The target is a CHC2 zinc finger domain-containing protein from Comamonadaceae.

Target sequence: MKHISRKPAASSRTPSGYTGFSKRPSAKSSWVEIDPSVVFEDLLPDLAHGNNGFAWACCVFHDDNNPSLCVNVESGWYKCMSSNCGATGSNIVGFVSRLLGYEYAETRDYLEQHYG

Starting nanobody, numbered sequentially along the chain: EVQLVESGGGLVQPGGSLRLSCAASGRTDSILAIGWFRQAPGKGRELVASITVFLNRPYYPDSVEGRFTISRDNAKRMVYLQMNSLRAEDTAVYYCAAKLWGDSSGSMAYWGQGTQVTVSS

The two are predicted to dock like this:
């Protein structure tokens, strides 16, 4: 359901009981889970992998030769550690939205077309 | 910086075709995404076609897929939008817009002045 749905509040807990209803996405507009690692590898060619899914690259959001951008290839989280930039977000759609200048919904559609 | 100038808008009948042009000048080597947006009266701007340096296929939303085609001529610094099978709902001001490397704003940085497309019987 939460196909496009908000993530359940408080994350990991379900209410006691369940409703038994399910929803089917429409044919063309199904969201397909996109692996953030594939997207980051395409967008950040010098990505240097570390532990626990974290990786470093030169930031694409400001002009710098230092590898100041940290990403998590499992979650899509990112943060530029440069105090003059500070670009940050929690998921791959937000990353691409900031990079390309598209709205969030347009960015999801873009990613689905090219990675889905 | 980058300057973008659109041309080719006009009045066309439903089912007709029109080709828009976007001339780019300045730091065009720094463009990472360029595309066409449109804005109908009383609505926000919506993306209708884009090309990025990351992927070799253009993007189109469902509303224009199969009818609109974006293309780029790098030697002439031109981007085109071929619009076929036009409908009244395609009536809008069309803008060429670009995003450059190193822009942390999260929005398109450079916009043309816009060109009017009117689809009317």
């Amino acid at each position: 359901m939460k196909h496009i749905s908000r993530k359940p509040a408080a994350s990991s807990r379900t209410p006691s009981g369940y409703t038994g209803f399910s929803k089917r996405p429409s044919a063309k507009s199904s969201w397909v889970e996109i692996d953030p690692s594939v997207v980051f590898e395409d967008l950040l060619p010098d990505l240097a992998h570390g532990n626990n899914g974290f990786a470093w690259a030169c930031c694409v959001f400001h002009d710098d030769n230092n590898p100041s951008l940290c990403v998590n290839v499992e979650s899509g989280w990112y943060k530029c550690m440069s105090s003059n930039c500070g670009a940050t977000g929690s998921n791959i759609v937000g990353f691409v939205s900031r990079l390309l200048g598209y709205e969030y919904a347009e960015t999801r559609d873009y990613l689905e077309q090219h990675y889905g | 910086e980058v300057q973008l100038v659109e041309s080719g808008g006009g009045l066309v009948q439903p089912g007709g075709s029109l080709r828009l042009s976007c001339a780019a000048s300045g730091r065009t080597d720094s463009i990472l995404a360029i595309g066409w947006f449109r804005q109908a009266p009383g609505k926000g701007r919506e993306l209708v076609a884009s090309i990025t340096v990351f992927l070799n296929r253009p993007y189109y939303p469902d509303s224009v897929e199969g009818r609109f085609t974006i293309s780029r001529d790098n030697a002439k610094r031109m981007v085109y939008l071929q619009m076929n099978s036009l409908r009244a709902e395609d009536t809008a001001v069309y803008y060429c817009a670009a995003k450059l490397w190193g822009d942390s704003s999260g929005s398109m940085a450079y916009w043309g002045q816009g060109t009017q497309v009117t689809v009317s019987s």

All structures and outcomes here come from computational prediction, and none from an assay.

If Thr52Val is applied to the binder, predicted binding goes up. In CDR2, threonine lies against the target's Leu100 and Tyr110 and hydrogen bonds to the latter. Valine gives up the bond but keeps both contacts, and may better suit these largely nonpolar neighbors. The pose also shifts: binder Phe54 and Leu55 lose some packing, while binder Arg57 gains a salt bridge to target Asp42 and a hydrogen bond to target Tyr115. This mutant becomes the parent.

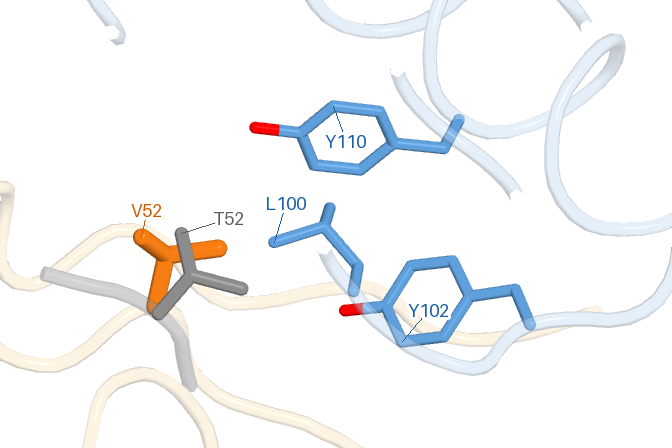
Thr52Val with the old binder overlaid on the new pose, showing the old side chain in gray, the new in orange, and target Leu100, Tyr102 and Tyr110 in blue. Here and below, any dashes link polar atoms that lie close in one sampled model; some don't hold up in repeat predictions, and the text doesn't count them.

The computed effect of Tyr59Asn with Lys99Ala on binding is strongly unfavorable. In CDR2, Tyr59 covers target Asp109, Tyr110 and Gln113, while Lys99 in CDR3 hydrogen bonds to the backbone of target Arg98 and Leu99. The shorter replacements probably cannot reach these partners, but no reliable pose emerges, and neither mutation can be blamed alone.

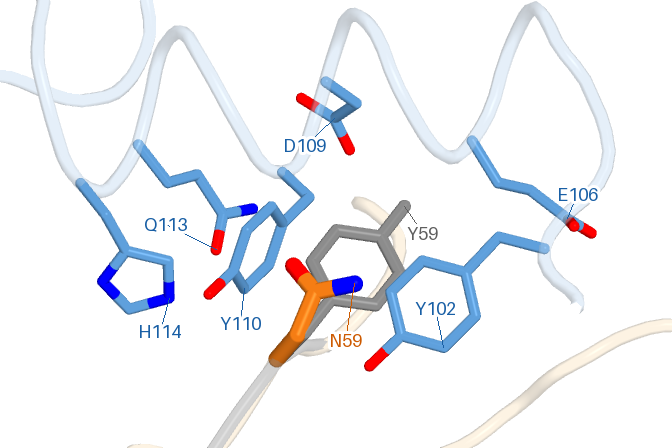
Tyr59Asn overlaid on the parent's pose, near target Asp109, Tyr110 and Gln113.

Modelled affinity following Pro58Glu and Gly102Pro turns out far lower. Both original residues make backbone hydrogen bonds, Pro58 in CDR2 to target His114 and Gly102 in CDR3 to target Val60. Proline lacks an amide hydrogen and restricts the backbone, so it could disrupt the Val60 pairing, though there is no dependable structure to check.

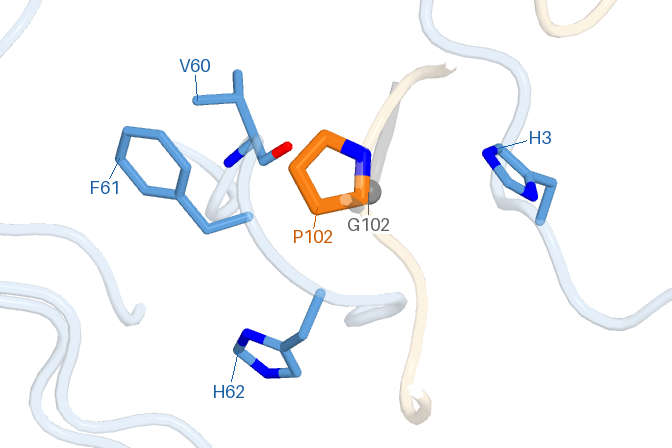
Gly102Pro overlaid on the parent's pose, near target Val60, Phe61 and His62.

Binding by the Gly102Glu mutant is predicted to trail the parent's by a wide margin. The backbone bond to target Val60 survives in a shifted pose, and the new side chain meets target His62 and Asp63. That brings two negative charges together, a likely source of the penalty.

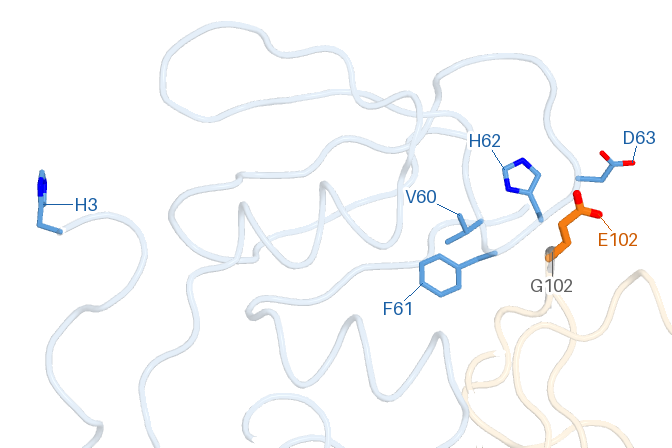
Gly102Glu beside target Val60, His62 and Asp63.

Consider Phe54Trp with Gly106Ser: the prediction is reduced binding. In CDR2, tryptophan keeps phenylalanine's contact with target Leu43 and adds a hydrogen bond to the backbone of target Asp42. Position 106 in CDR3 only grazes the target either way. Binder Arg57 and Lys99 both lose packing, which may outweigh the new bond.

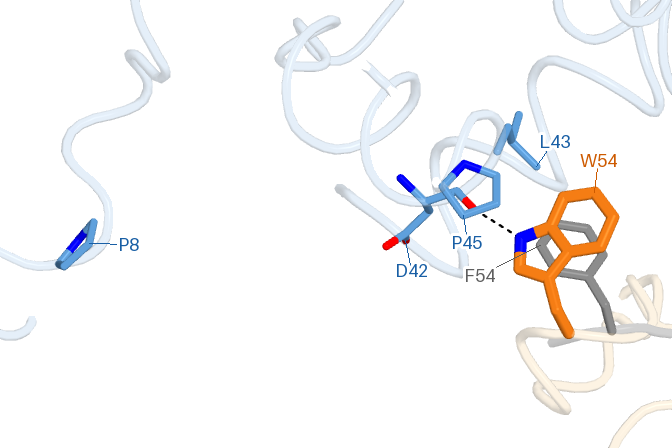
Phe54Trp beside target Asp42, Leu43 and Pro45.

For the Ser30Gly mutant, expected affinity stays about level. Although the pose moves, neither residue at this CDR1 position makes lasting contact with the target. The parent keeps serine.

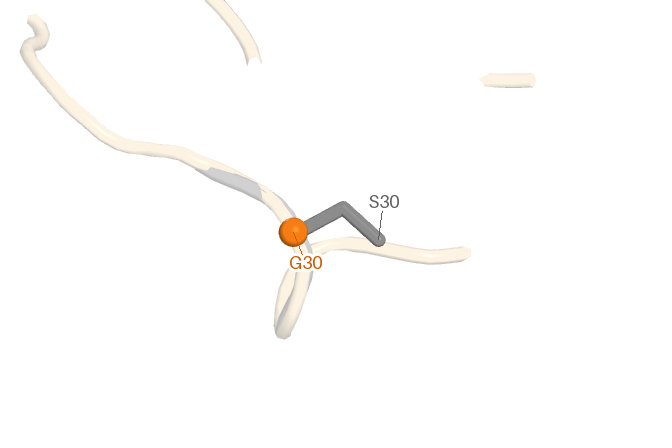
Ser30Gly with the old binder overlaid on the new pose and no target residue close enough to draw.

If the binder takes Gly102Phe, predicted binding goes up. Phenylalanine preserves the backbone bond to target Val60 and lays its ring against target Val60, His62 and Asp63, although binder Ser104 loses a backbone bond to target Phe61. Glutamate reaches the same patch, so the difference plausibly lies in covering it without a negative charge. This mutant becomes the parent.

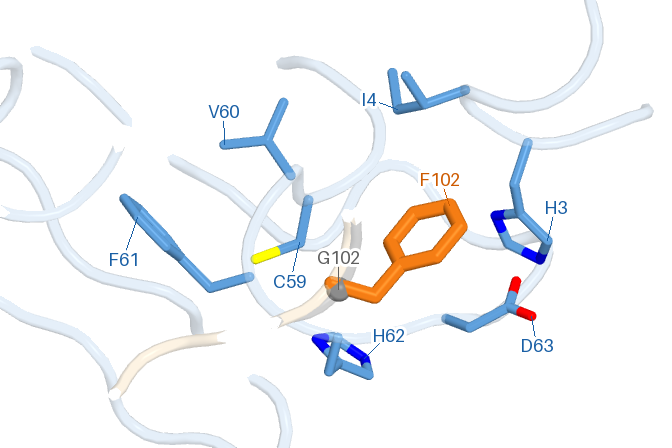
Gly102Phe beside target Val60, Phe61, His62 and Asp63.

The computed effect of Ala33Val with Pro58Thr on binding is favorable. In CDR1, alanine only brushes target Leu100, whereas valine rests against both Leu100 and target Tyr102. Threonine keeps proline's backbone bond to target His114, and binder Val52 loses contact with target Tyr110. Better hydrophobic filling is a reasonable explanation, but the two contributions cannot be separated. Both mutations pass into the parent.

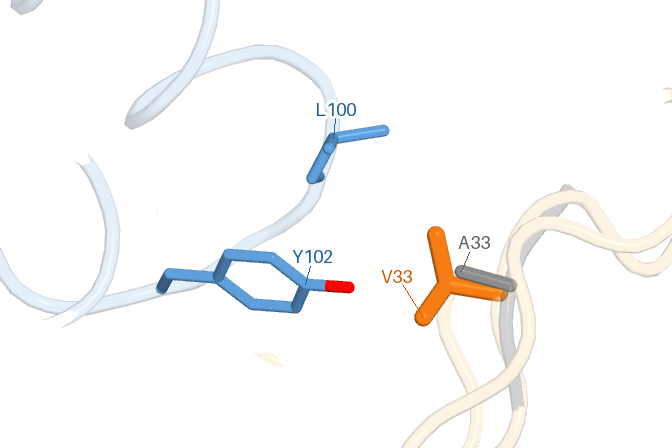
Ala33Val beside target Leu100 and Tyr102.

Modelled affinity following Thr58His and Lys99Trp comes out far lower. The parent's Lys99 runs along target Leu99, Leu100 and Gly101 and hydrogen bonds to the backbone at a helix end, where a positive charge is generally welcome. A bulky, neutral tryptophan probably cannot do the same. However, the mutant cannot be placed with confidence, and the histidine may also contribute.

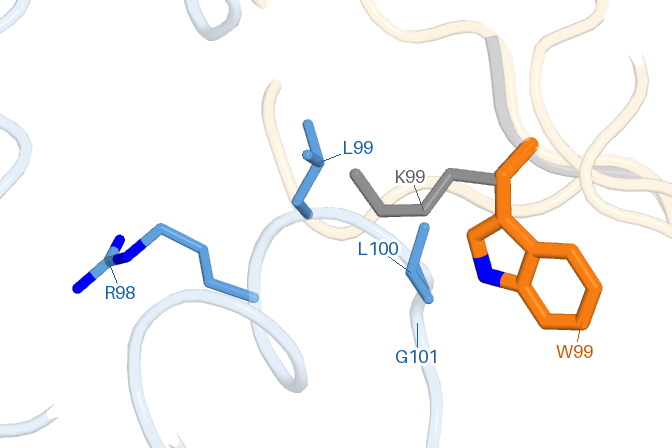
Lys99Trp overlaid on the parent's pose, near target Arg98, Leu99, Leu100 and Gly101.

Predicted binding by the Ser105Asn mutant resembles the parent's. This CDR3 serine has no stable partner, and asparagine merely skims target Arg98, apparently too lightly to matter. Serine stays.

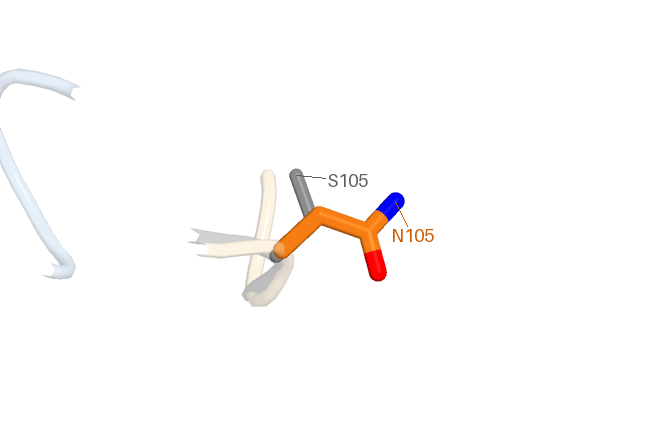
Ser105Asn with the old binder overlaid on the new pose and no target residue within drawing range.

Take Tyr59Ser alone: the prediction is sharply reduced binding. Tyrosine spans Glu106, Asp109, Tyr110 and Gln113 along a target helix and hydrogen bonds to Asp109. Serine offers a hydroxyl but little bulk, and the mutant finds no convincing pose, suggesting that this broad contact anchors the binder.

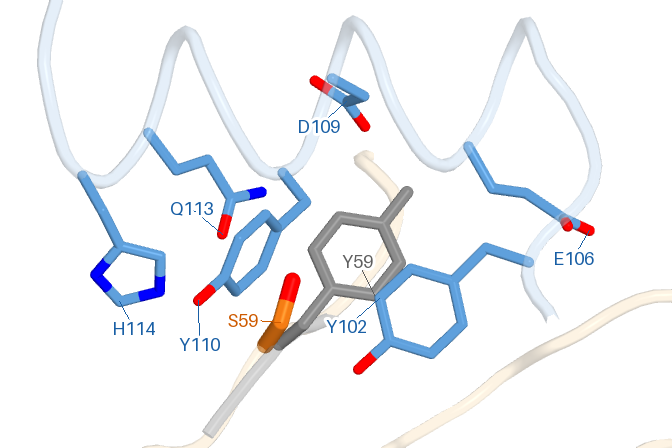
Tyr59Ser overlaid on the parent's pose, near target Glu106, Asp109, Tyr110 and Gln113.

For the mutant combining Val33Phe and Arg57Leu, expected affinity falls steeply. In CDR2, leucine cannot reproduce arginine's salt bridge to target Asp42 or its hydrogen bonds to target Tyr110 and Tyr115. Phenylalanine may also crowd target Leu100 and Tyr102, where valine fits. With the pose uncertain, either or both could be responsible.

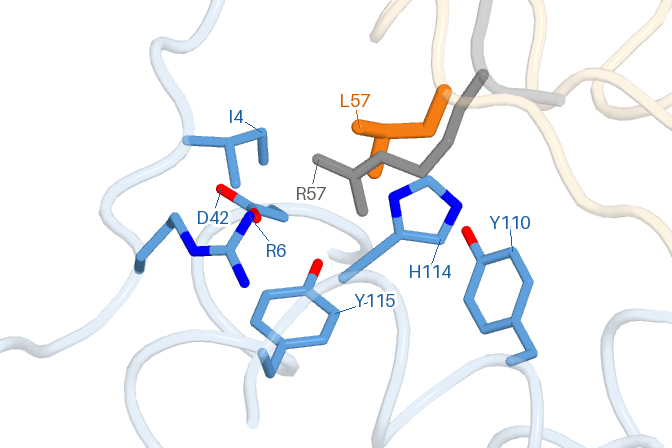
Arg57Leu beside target Asp42, Tyr110, His114 and Tyr115.

If Thr58Ser is introduced, predicted binding stays roughly flat. Both residues bond to target His114 through the binder's backbone, so threonine's extra methyl group seems dispensable. The parent is unchanged.

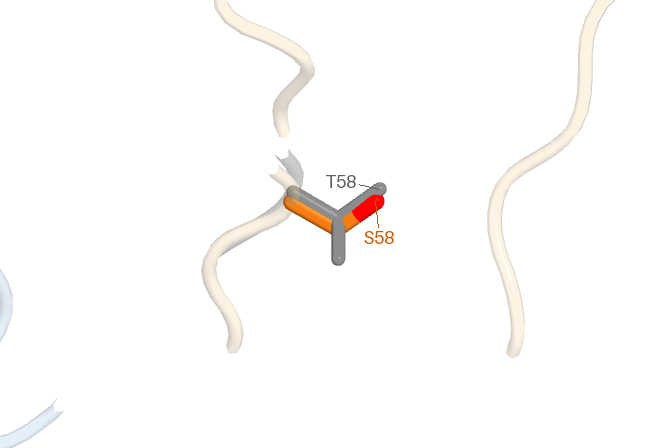
Thr58Ser, with no target residue near enough to show.

The computed effect of Tyr59Phe on binding is essentially neutral. Removing the hydroxyl removes the hydrogen bond to target Asp109, but the ring keeps its contacts along the helix and also meets target Tyr102. Set beside Tyr59Ser, this suggests that packing matters more here than the bond. The parent retains tyrosine.

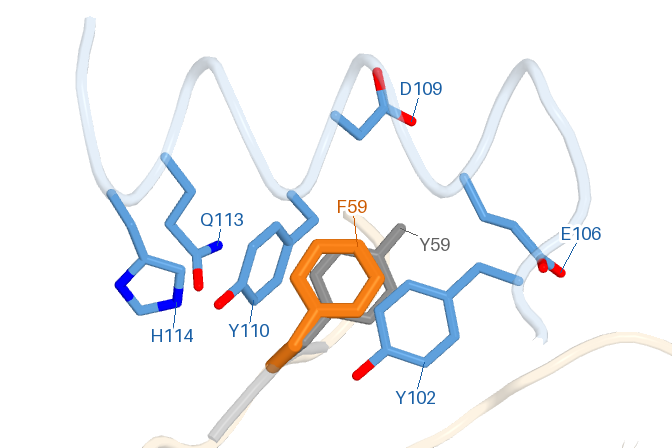
Tyr59Phe beside target Tyr102, Glu106, Asp109, Tyr110 and Gln113.

Modelled affinity following Leu55Gly and Ser104Pro turns out lower. In CDR2, glycine loses leucine's faint contacts with target Asp42, Leu43 and Tyr110. In CDR3, proline keeps serine's contact with target Phe61 and its backbone bond to target Arg98. Binder Arg57 loses its hydrogen bond to target Tyr110, and loop flexibility may change, but the contacts give no clear cause.

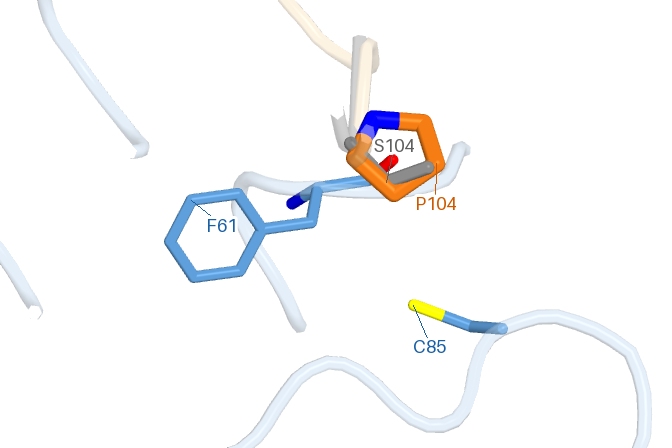
Ser104Pro beside target Phe61 and Cys85.

With Tyr59Leu and Phe102Tyr together, predicted binding resembles the parent's. Leucine loses the bond to target Asp109 and the contact with target Gln113, yet covers target Tyr102, Glu106, Asp109 and Tyr110, so a ring may not be essential. At binder position 102, tyrosine repeats phenylalanine's contacts. Neither mutation is carried forward.

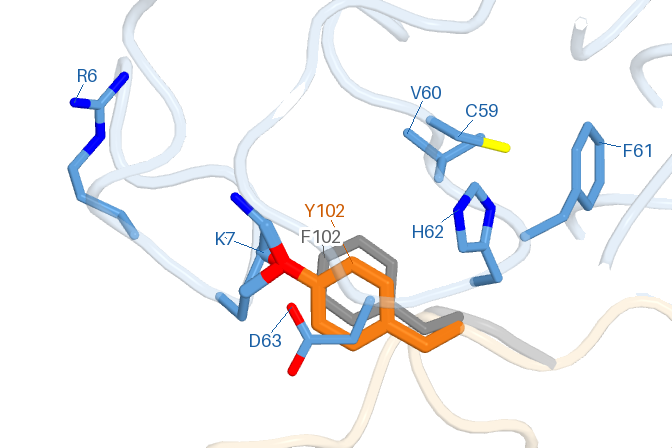
Phe102Tyr with the old binder overlaid on the new pose, near target Val60, His62 and Asp63.

Consider Val33Met with Met108Tyr: the prediction is greatly reduced binding. Methionine at 33 still meets target Leu100 and Tyr102, but tyrosine at 108, in CDR3, loses the old contact with target Tyr102. The pose shifts, and binder Arg57 and Tyr59 lose hydrogen bonds to target Tyr110 and Asp109, respectively. Added bulk at either position may push the binder out of place.

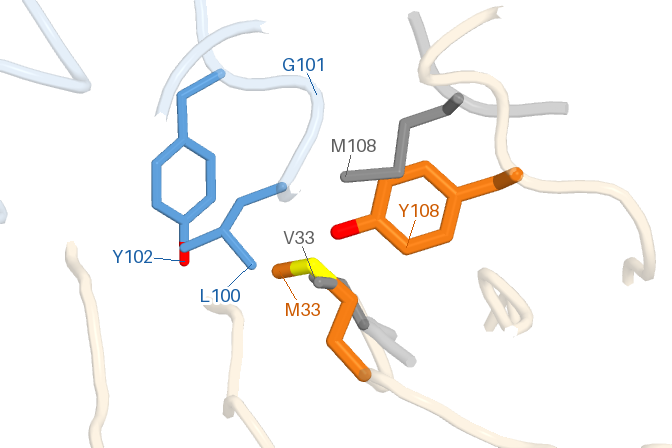
Val33Met and Met108Tyr beside target Leu100, Gly101 and Tyr102.

The best design overall carries Ala33Val, Thr52Val, Pro58Thr and Gly102Phe. Its interface is confidently modelled, and it is predicted to bind far better than the starting nanobody.

Final sequence: EVQLVESGGGLVQPGGSLRLSCAASGRTDSILVIGWFRQAPGKGRELVASIVVFLNRTYYPDSVEGRFTISRDNAKRMVYLQMNSLRAEDTAVYYCAAKLWFDSSGSMAYWGQGTQVTVSS

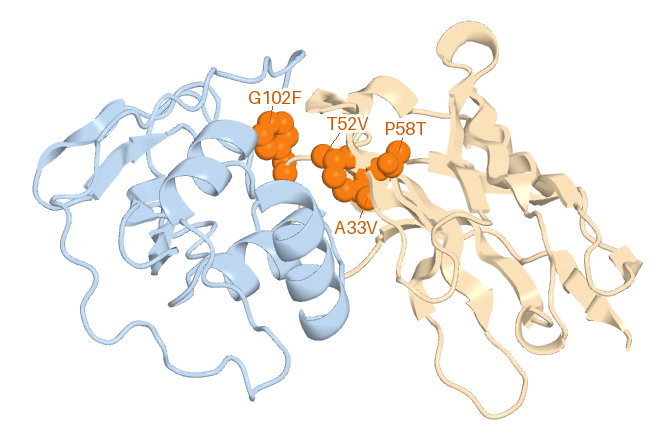
The whole final complex, with the target pale blue, the binder pale orange and the side chains that differ from the start as orange spheres.

Against this target, the predictions favor modestly sized nonpolar side chains around its Leu100 and Tyr102, supplied by binder Val33, Val52 and Met108. Binder position 59 needs enough hydrophobic surface to cover the helix around target Tyr110: tyrosine or phenylalanine serves, as does leucine alongside Phe102Tyr. At binder position 102, they favor an uncharged aromatic ring over target Val60, His62 and Asp63, with the backbone bond intact. They also support keeping the binder's long, positive Arg57 and Lys99, which engage target Asp42 and the backbone of target Arg98 and Leu99, respectively, although that evidence comes only from double mutants.

The predictions argue against a negative charge at binder position 102 and a small polar residue at 59. More tentatively, because these mutations come in pairs, they discourage proline at 102, glycine at 55 combined with proline at 104, and larger side chains than the final design's at 33, 54, 99 and 108.